Our starting design is a 79-residue minibinder that lays its third strand alongside a strand of the target, a lamin tail domain-containing protein from Myxococcia. All the structures and binding effects we discuss are computer predictions, not bench measurements.

The target: MPLVFEEVHATSERKKVNEEWFVLANHGSSPVNTAGLNVIVAPRGKRGSVLGQIDPGFVLQPGEKILILSGSPGKKSQGTPPERPGLKTYYLFSPVPLLAGDGTTIRWTLNQVDVAKVTYAAAALDGVTAAVTDGGAPEPAL

The starting binder: DEMFELLSLLGTPIPIENGGVVIVRLKDIKRMGEEEFDEVLDRLMKGFVVRAAYDPKIETYIMRVYYKTEEDLEAAANQ

Here is the predicted structure of the unmutated complex.
């Protein structure tokens, strides 16, 4: 599945969980159904743990993007989500931010095979580093 | 049971394997009030596994709630 993390944003405050967010895109030519994918989060150098499963699933058409928020819908105390009108949104319902620091990985897996993967780097453009995906950088400025 | 009582505050729950589903429209959240919606979510999140997706075209959340597994309970105990 050609799912790519195009953007990764960490929160500056741990309580503002919805200021941590991700943009996932379908770079393929066919629709992708995400139902049943596992979300695995691993701090640098550590074994990942399953955060949860994507259920209900959502379908991304070719070129379609989705906003992934780490927190919960409607929670003012979790900060202000990015303005991405028209994007579907998926909430992970994590009580805390997932990105503990540089080198944290997030994997979406099917049968233990990575479907999408990103490694967080605060210094990279949009916080994305090269991984199983094409490096995840959405567009160079130049 | 407590899960379905909480889900009933949000909409009409439909039983599923190991939990329930409710469809929540944004206008219903506005009618209920943000503070009351937050309180129901907090109670669901404390007792259960919660997932939600939002579709802006129809301004609707699909929320699924599951009973915690033994693994979920062990993870909470280690925090």
């Amino acid at each position: 599945m050609p799912l790519v993390f195009e953007e990764v944003h960490a929160t500056s405050e741990r309580k503002k969980v919805n200021e941590e967010w991700f943009v996932l895109a379908n770079h393929g030519s066919s629709p992708v159904n995400t139902a049943g994918l596992n979300v695995i989060v691993a701090p640098r150098g550590k074994r990942g743990s399953v955060l949860g499963q994507i259920d209900p699933g959502f379908v991304l058409q070719p070129g379609e993007k989705i906003l992934i928020l780490s927190g919960s819908p409607g929670k003012k105390s979790q900060g202000t989500p990015p303005e991405r009108p028209g994007l579907k949104t998926y909430y992970l319902f994590s009580p805390v931010p997932l990105l503990a620091g540089d080198g944290t990985t997030i994997r979406w897996t099917l049968n233990q095979v990575d479907v999408a993967k990103v490694t967080y780097a605060a210094a990279a453009l949009d916080g994305v580093t090269a991984a199983v995906t094409d490096g995840g950088a959405p567009e160079p400025a130049l | 049971d407590e899960m379905f009582e909480l889900l009933s505050l949000l909409g009409t729950p439909i039983p599923i394997e190991n939990g329930g589903v409710v469809i929540v429209r944004l206008k219903d959240i506005k009618r209920m009030g943000e503070e009351e919606f937050d309180e129901v979510l907090d109670r669901l999140m404390k007792g259960f596994v919660v997932r939600a997706a939002y579709d802006p075209k129809i301004e609707t959340y699909i929320m699924r709630v599951y009973y915690k597994t033994e693994e979920d309970l062990e993870a909470a105990a280690n925090q």

The binder's Ala52 and Tyr54 form backbone hydrogen bonds with the target's Tyr91 and Thr89. From helix 3, Leu41 and Met45 meet the target's Phe93, and Asp42 forms a salt bridge with its Lys75. From strand 4, Arg64 and Tyr66 reach the target's Asp55. Each variant is compared with the baseline, our best design so far.

Let's talk about P56D. It is predicted to hurt binding. The binder's Pro56, in the loop after strand 3, rests against the target's Gly86, Leu87 and Lys88. With aspartate there, the binder can't be placed reliably. Proline's rigid ring may both shape the loop and supply a nonpolar contact surface.

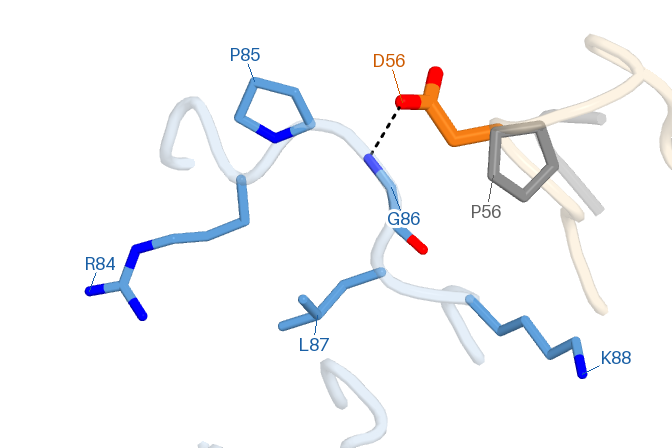
P56D near the target's Gly86, Leu87 and Lys88, with the old side chain gray, the new one orange and target residues blue. The close-ups each come from a single predicted structure, whose polar contacts are dashed; a bond that most other predictions lack is treated as absent in the text.

A note on R51M: it weakens predicted affinity. The binder's Arg51, on strand 3, hydrogen-bonds to the backbone of the target's Gln53. Methionine is also long but has no side-chain donor for that bond, which may be why the pose becomes uncertain.

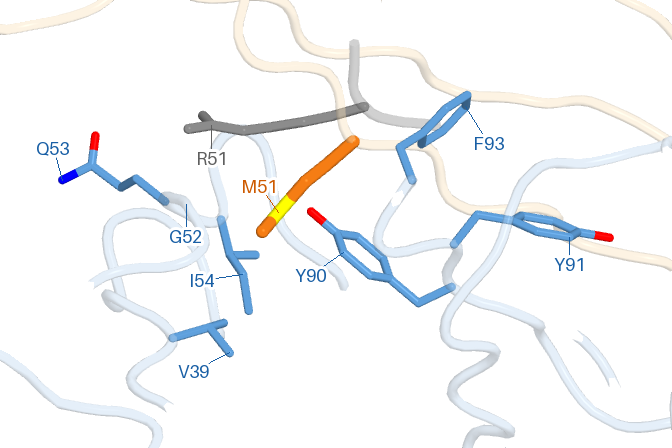
R51M with the target's Gln53, Tyr90 and Tyr91.

Introducing A53P into the binder sharply lowers its predicted affinity. Ala53 lies against the target's Tyr90, between the binder residues that pair with the target's backbone. No dependable pose emerges with proline, which lacks an amide hydrogen and probably distorts the strand.

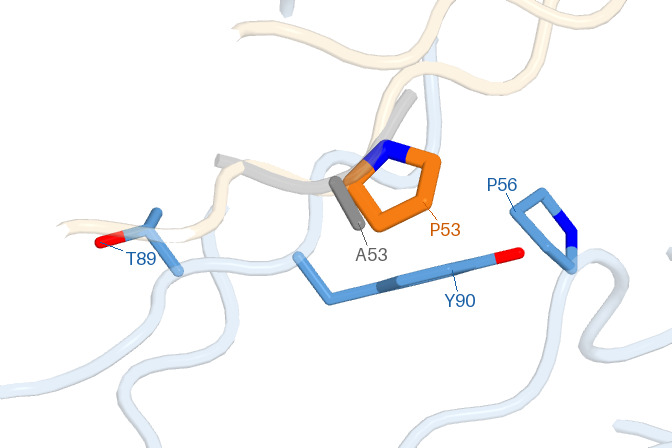
A53P, overlaid on the baseline pose, near the target's Thr89 and Tyr90.

As a result of M45A, predicted affinity increases. Methionine on helix 3 leans on the target's Phe93, whereas alanine only grazes it, and the binder's Ala52 gains side-chain contact with the target's Tyr91. Removing bulk may let the paired strands settle closer. M45A joins the baseline.

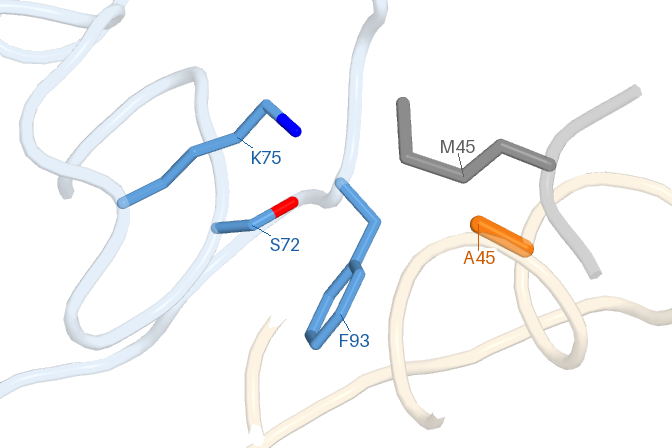
M45A beside the target's Lys75 and Phe93.

Let's turn to M63S. It is expected to hurt binding badly. Met63, on binder strand 4, only brushes the target's Phe93, yet serine leaves the docking unresolved. So faint a contact hardly explains the loss; perhaps methionine supports the binder's own core.

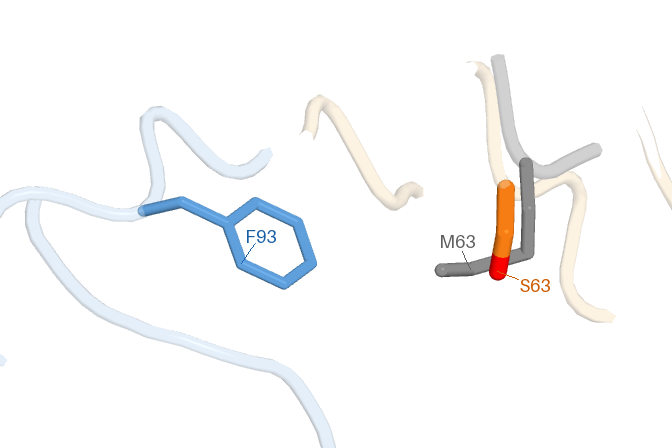
M63S, overlaid on the baseline pose, with the target's Phe93.

A word on D38E: it improves modelled affinity. Asp38, on binder helix 3, skims the target's loop from Pro73 to Lys76. Glutamate, longer by a methylene, makes firm contact with the target's Lys75, so reach is the likely advantage. We carry D38E forward alongside M45A.

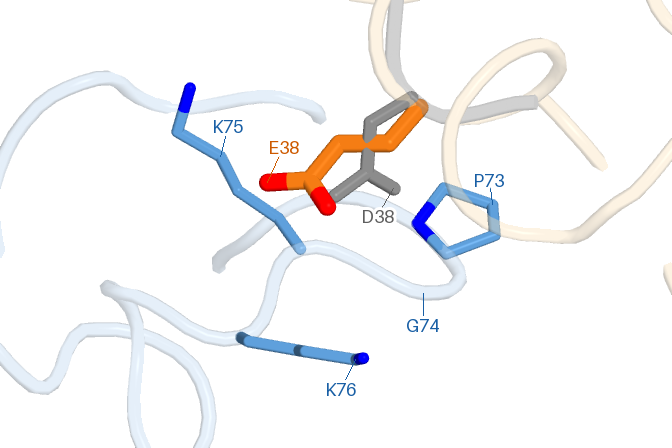
D38E facing the target's Pro73, Gly74, Lys75 and Lys76.

Putting E38K into the binder greatly lowers its computed affinity. Where glutamate lies against the target's Lys75, lysine yields no trustworthy arrangement. A positive charge facing the target's Lys75 and Lys76 is plausibly repelled.

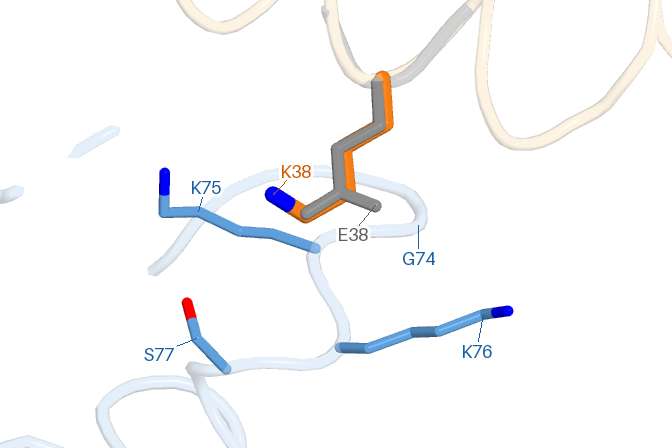
E38K, overlaid on the baseline pose, near the target's Lys75 and Lys76.

With L7E, predicted affinity falls steeply. Neither side chain at this helix 1 position keeps any contact with the target. Elsewhere, the binder's Ala53 loses the target's Phe58, while its Tyr66 gains close contact with the target's Asp55. The effect looks indirect, perhaps from a charge disturbing the binder's hydrophobic packing.

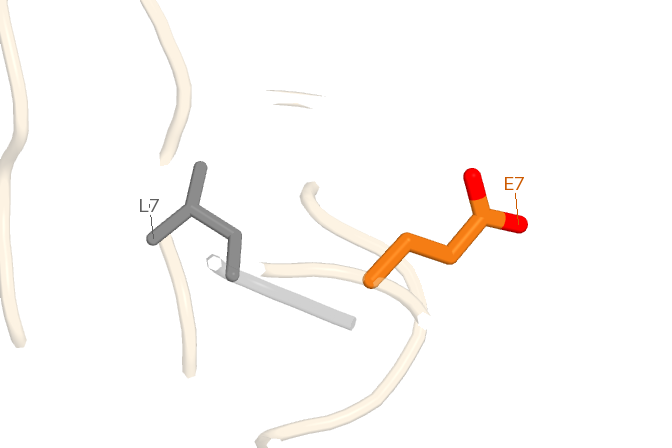
L7E, with the old binder overlaid on the new pose and no target residue close enough to draw.

Let's consider P56R. It is predicted to hurt binding severely. Proline's fit against the target's Gly86 to Lys88 gives way to an uncertain pose. Since aspartate also loses here, the missing ring seems a better explanation than the sign of the charge.

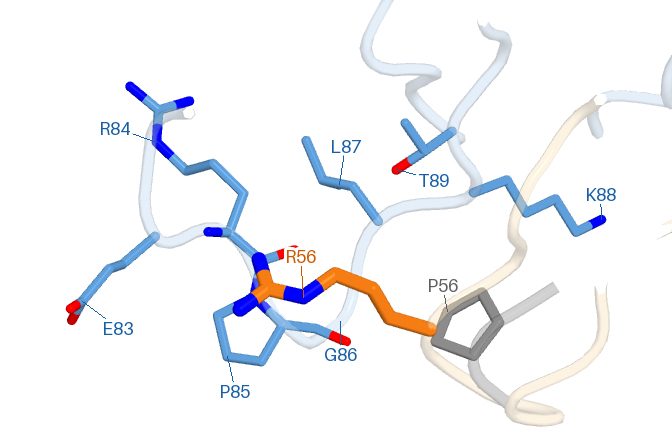
P56R, overlaid on the baseline pose, along the target's Glu83 to Thr89.

A note on D55R: it greatly weakens expected affinity. This is the binder's Asp55, at the end of strand 3, in glancing contact with the target's Phe58 and Lys88. With arginine, no clear binding position is found. The aspartate may complement that lysine, whereas arginine brings bulk and like charge.

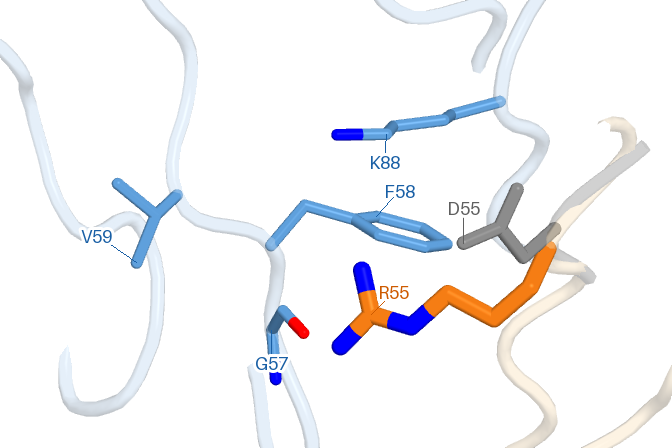
D55R, overlaid on the baseline pose, near the target's Phe58 and Lys88.

Introducing Y61S lowers the binder's predicted affinity by a wide margin. Tyr61, on strand 4, spans the target's Pro73 and Tyr91, and with serine the complex is poorly defined. Serine keeps a hydroxyl but lacks the broad ring that presumably fills the space between them.

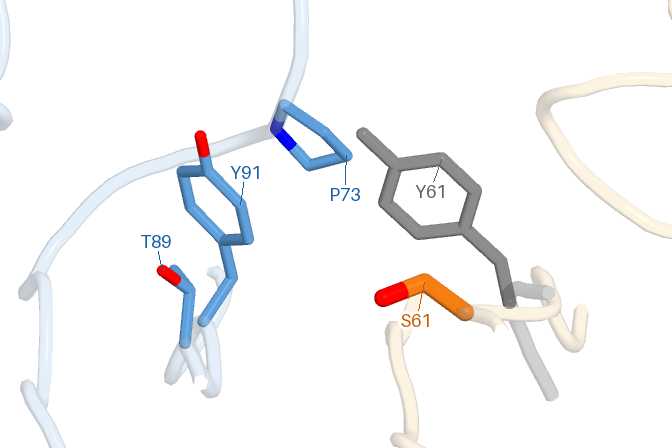
Y61S with the target's Pro73, Thr89 and Tyr91.

As a result of F37R, modelled affinity drops sharply. Phe37, on binder helix 3, sits against the target's Pro73, while arginine produces no convincing pose. Aromatic faces suit proline rings, and a flexible, charged side chain is probably a poor substitute.

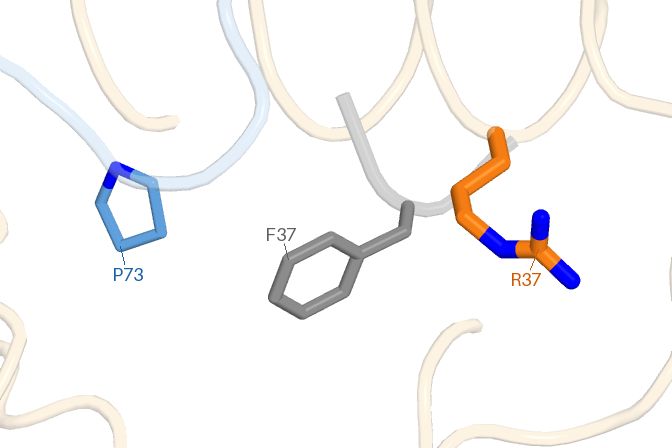
F37R, overlaid on the baseline pose, with the target's Pro73.

Let's talk about P56D again, now on the baseline carrying M45A and D38E. It is predicted to hurt binding greatly. This time aspartate hydrogen-bonds to the backbone of the target's Gly86, but proline's snug contact with Gly86, Leu87 and Lys88 is gone. The polar bond apparently can't make up for that fit.

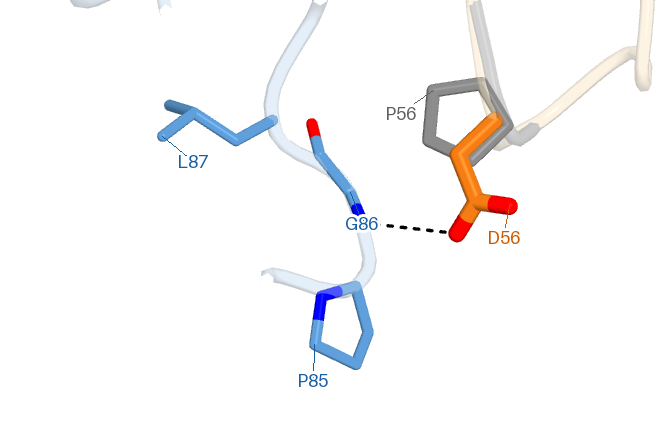
P56D, with the old binder overlaid on the new pose, near the target's Pro85, Gly86 and Leu87.

A word on I62L: it leaves predicted affinity about as it is. On binder strand 4, isoleucine and leucine both touch the target's own Pro56. They are alike in size and hydrophobicity, so branching seems to matter little here. The baseline keeps isoleucine.

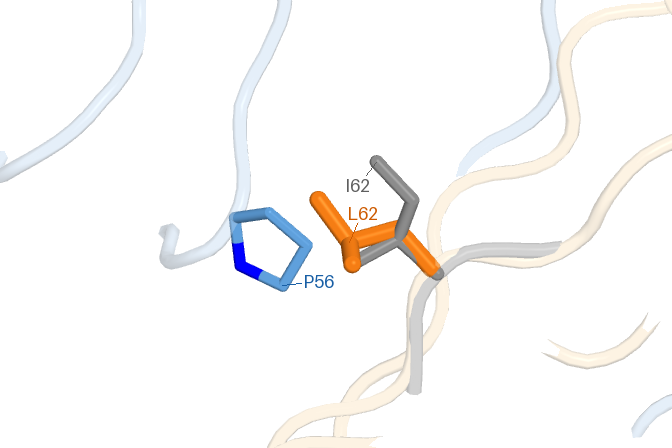
I62L beside the target's Pro56.

Putting A52F into the binder lowers its expected affinity drastically. Ala52 pairs with the backbone of the target's Tyr91 and tucks its methyl against Tyr91 and Phe93. Phenylalanine leaves the pose in doubt, most likely because its ring has no room and forces the strands apart.

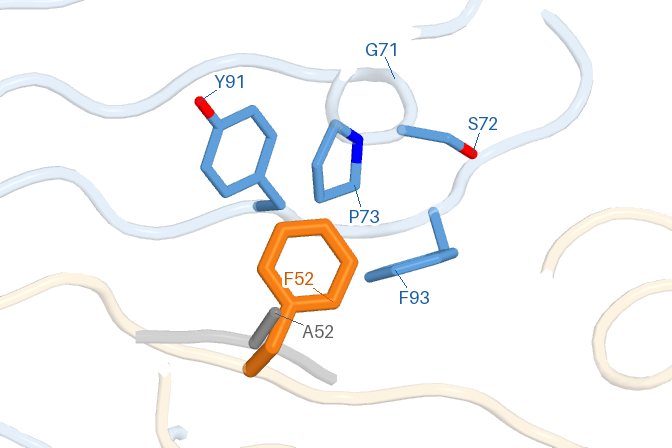
A52F, overlaid on the baseline pose, near the target's Pro73, Tyr91 and Phe93.

With P56Q, computed affinity decreases heavily. Glutamine trades proline's contacts for hydrogen bonds to the backbone of the target's Arg84 and Leu87, and touches its Pro85. The wider interface shifts too. The binder's Arg51 loses a backbone hydrogen bond to the target's Leu51, its Ala53 leaves the target's Phe58 and Tyr90, and its Arg51 and Tyr66 both move against the target's Pro56. The binder's proline may be what holds the alignment.

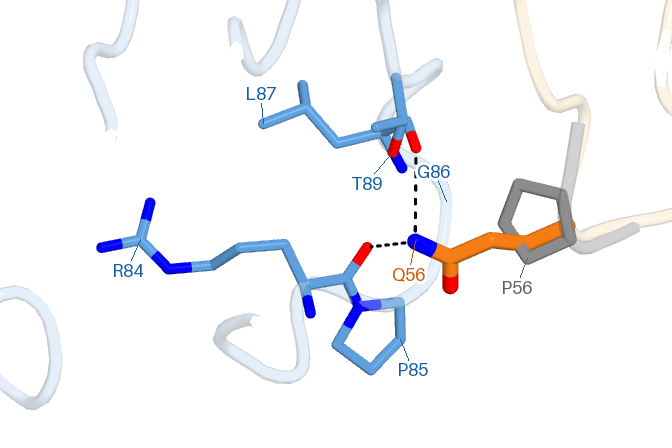
P56Q, with the old binder overlaid on the new pose, near the target's Arg84 to Leu87.

Let's look at V50P. It makes little difference to predicted binding. Valine and proline both nestle against the target's Phe93. Unlike position 53, this part of binder strand 3 lies outside the stretch paired with the target, which may be why proline is tolerated. Valine stays.

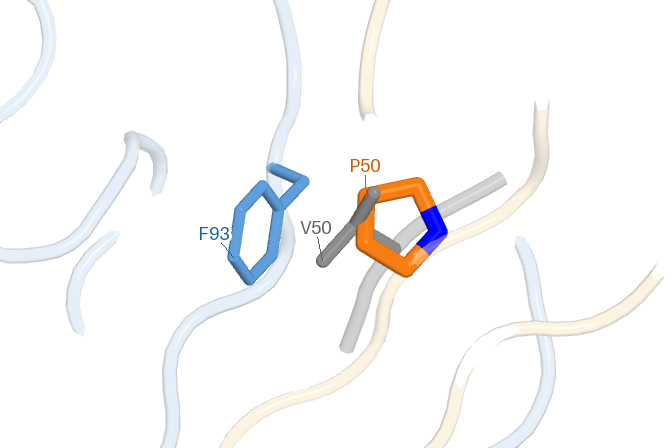
V50P beside the target's Phe93.

A note on Y66K: it improves predicted affinity. Tyr66, on binder strand 4, hydrogen-bonds to the target's Asp55, whereas lysine makes only slight contact with it. The contacts don't explain the gain, though a positive charge near that aspartate could attract it from a distance. Y66K enters the baseline.

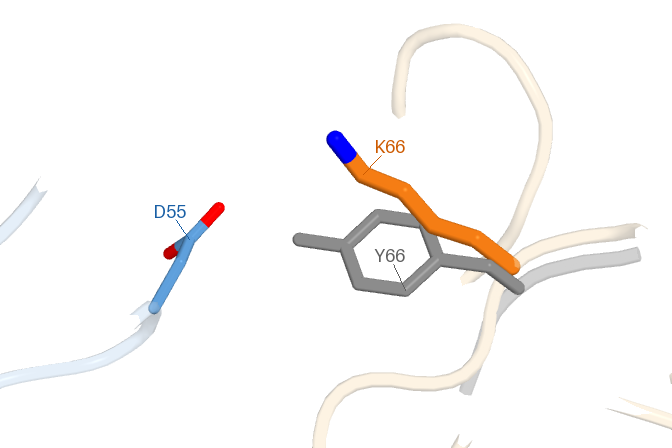
Y66K with the target's Asp55.

Introducing E38I keeps the binder's modelled affinity roughly level. Isoleucine retains glutamate's contact with the target's Lys75 and adds Gly74. A negative charge therefore seems optional: what may count is filling the space against this loop without bringing a positive charge. We keep glutamate.

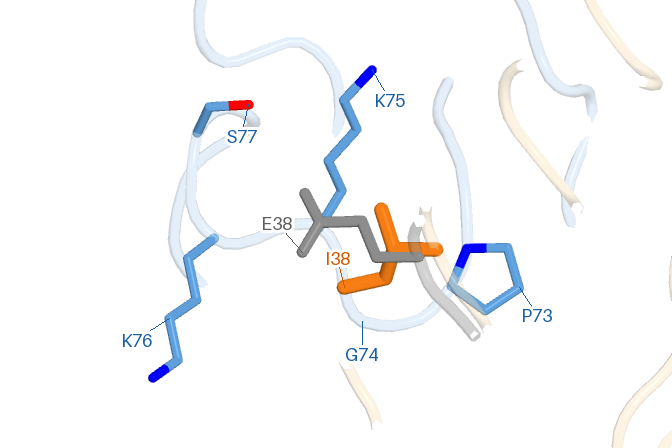
E38I facing the target's Gly74, Lys75 and Lys76.

The best design overall combines M45A, D38E and Y66K. It is predicted to bind far better than the starting design, and its interface is modelled with confidence.

Its sequence: DEMFELLSLLGTPIPIENGGVVIVRLKDIKRMGEEEFEEVLDRLAKGFVVRAAYDPKIETYIMRVKYKTEEDLEAAANQ

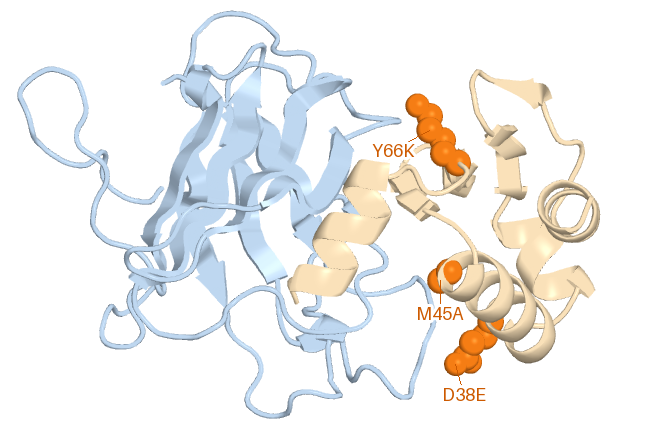
The whole final complex, with the target pale blue, the binder pale orange and the side chains changed by D38E, M45A and Y66K as orange spheres.

So what does this target want? The predictions favor an undistorted binder strand, with positions 52 and 54 pairing with the backbone of the target's Tyr91 and Thr89. Alanine suits both 52 and 53; avoid a large ring at the first and proline at the second. They favor arginine at 51, which in the final model hydrogen-bonds to the backbone of the target's Gln53 and Leu92, and aspartate over arginine at 55, beside the target's Lys88. At binder position 56, proline beats every replacement tried, even those that add hydrogen bonds.

Around the target's Pro73, Tyr91 and Phe93, the predictions favor nonpolar surface of the right size: the binder's aromatic Phe37 and Tyr61, valine or proline at 50, and a small residue at 45. Facing the target's Lys75, they favor glutamate or isoleucine at 38 and disfavor lysine. The binder's Leu41 and Asp42 keep their contacts in this region, though neither is tested by an edit.

Near the target's Asp55, the predictions prefer lysine to tyrosine at binder position 66. They also favor keeping the binder's Leu7 and Met63 hydrophobic, since polar replacements are predicted to cost a great deal of affinity even at these positions that have little or no contact with the target.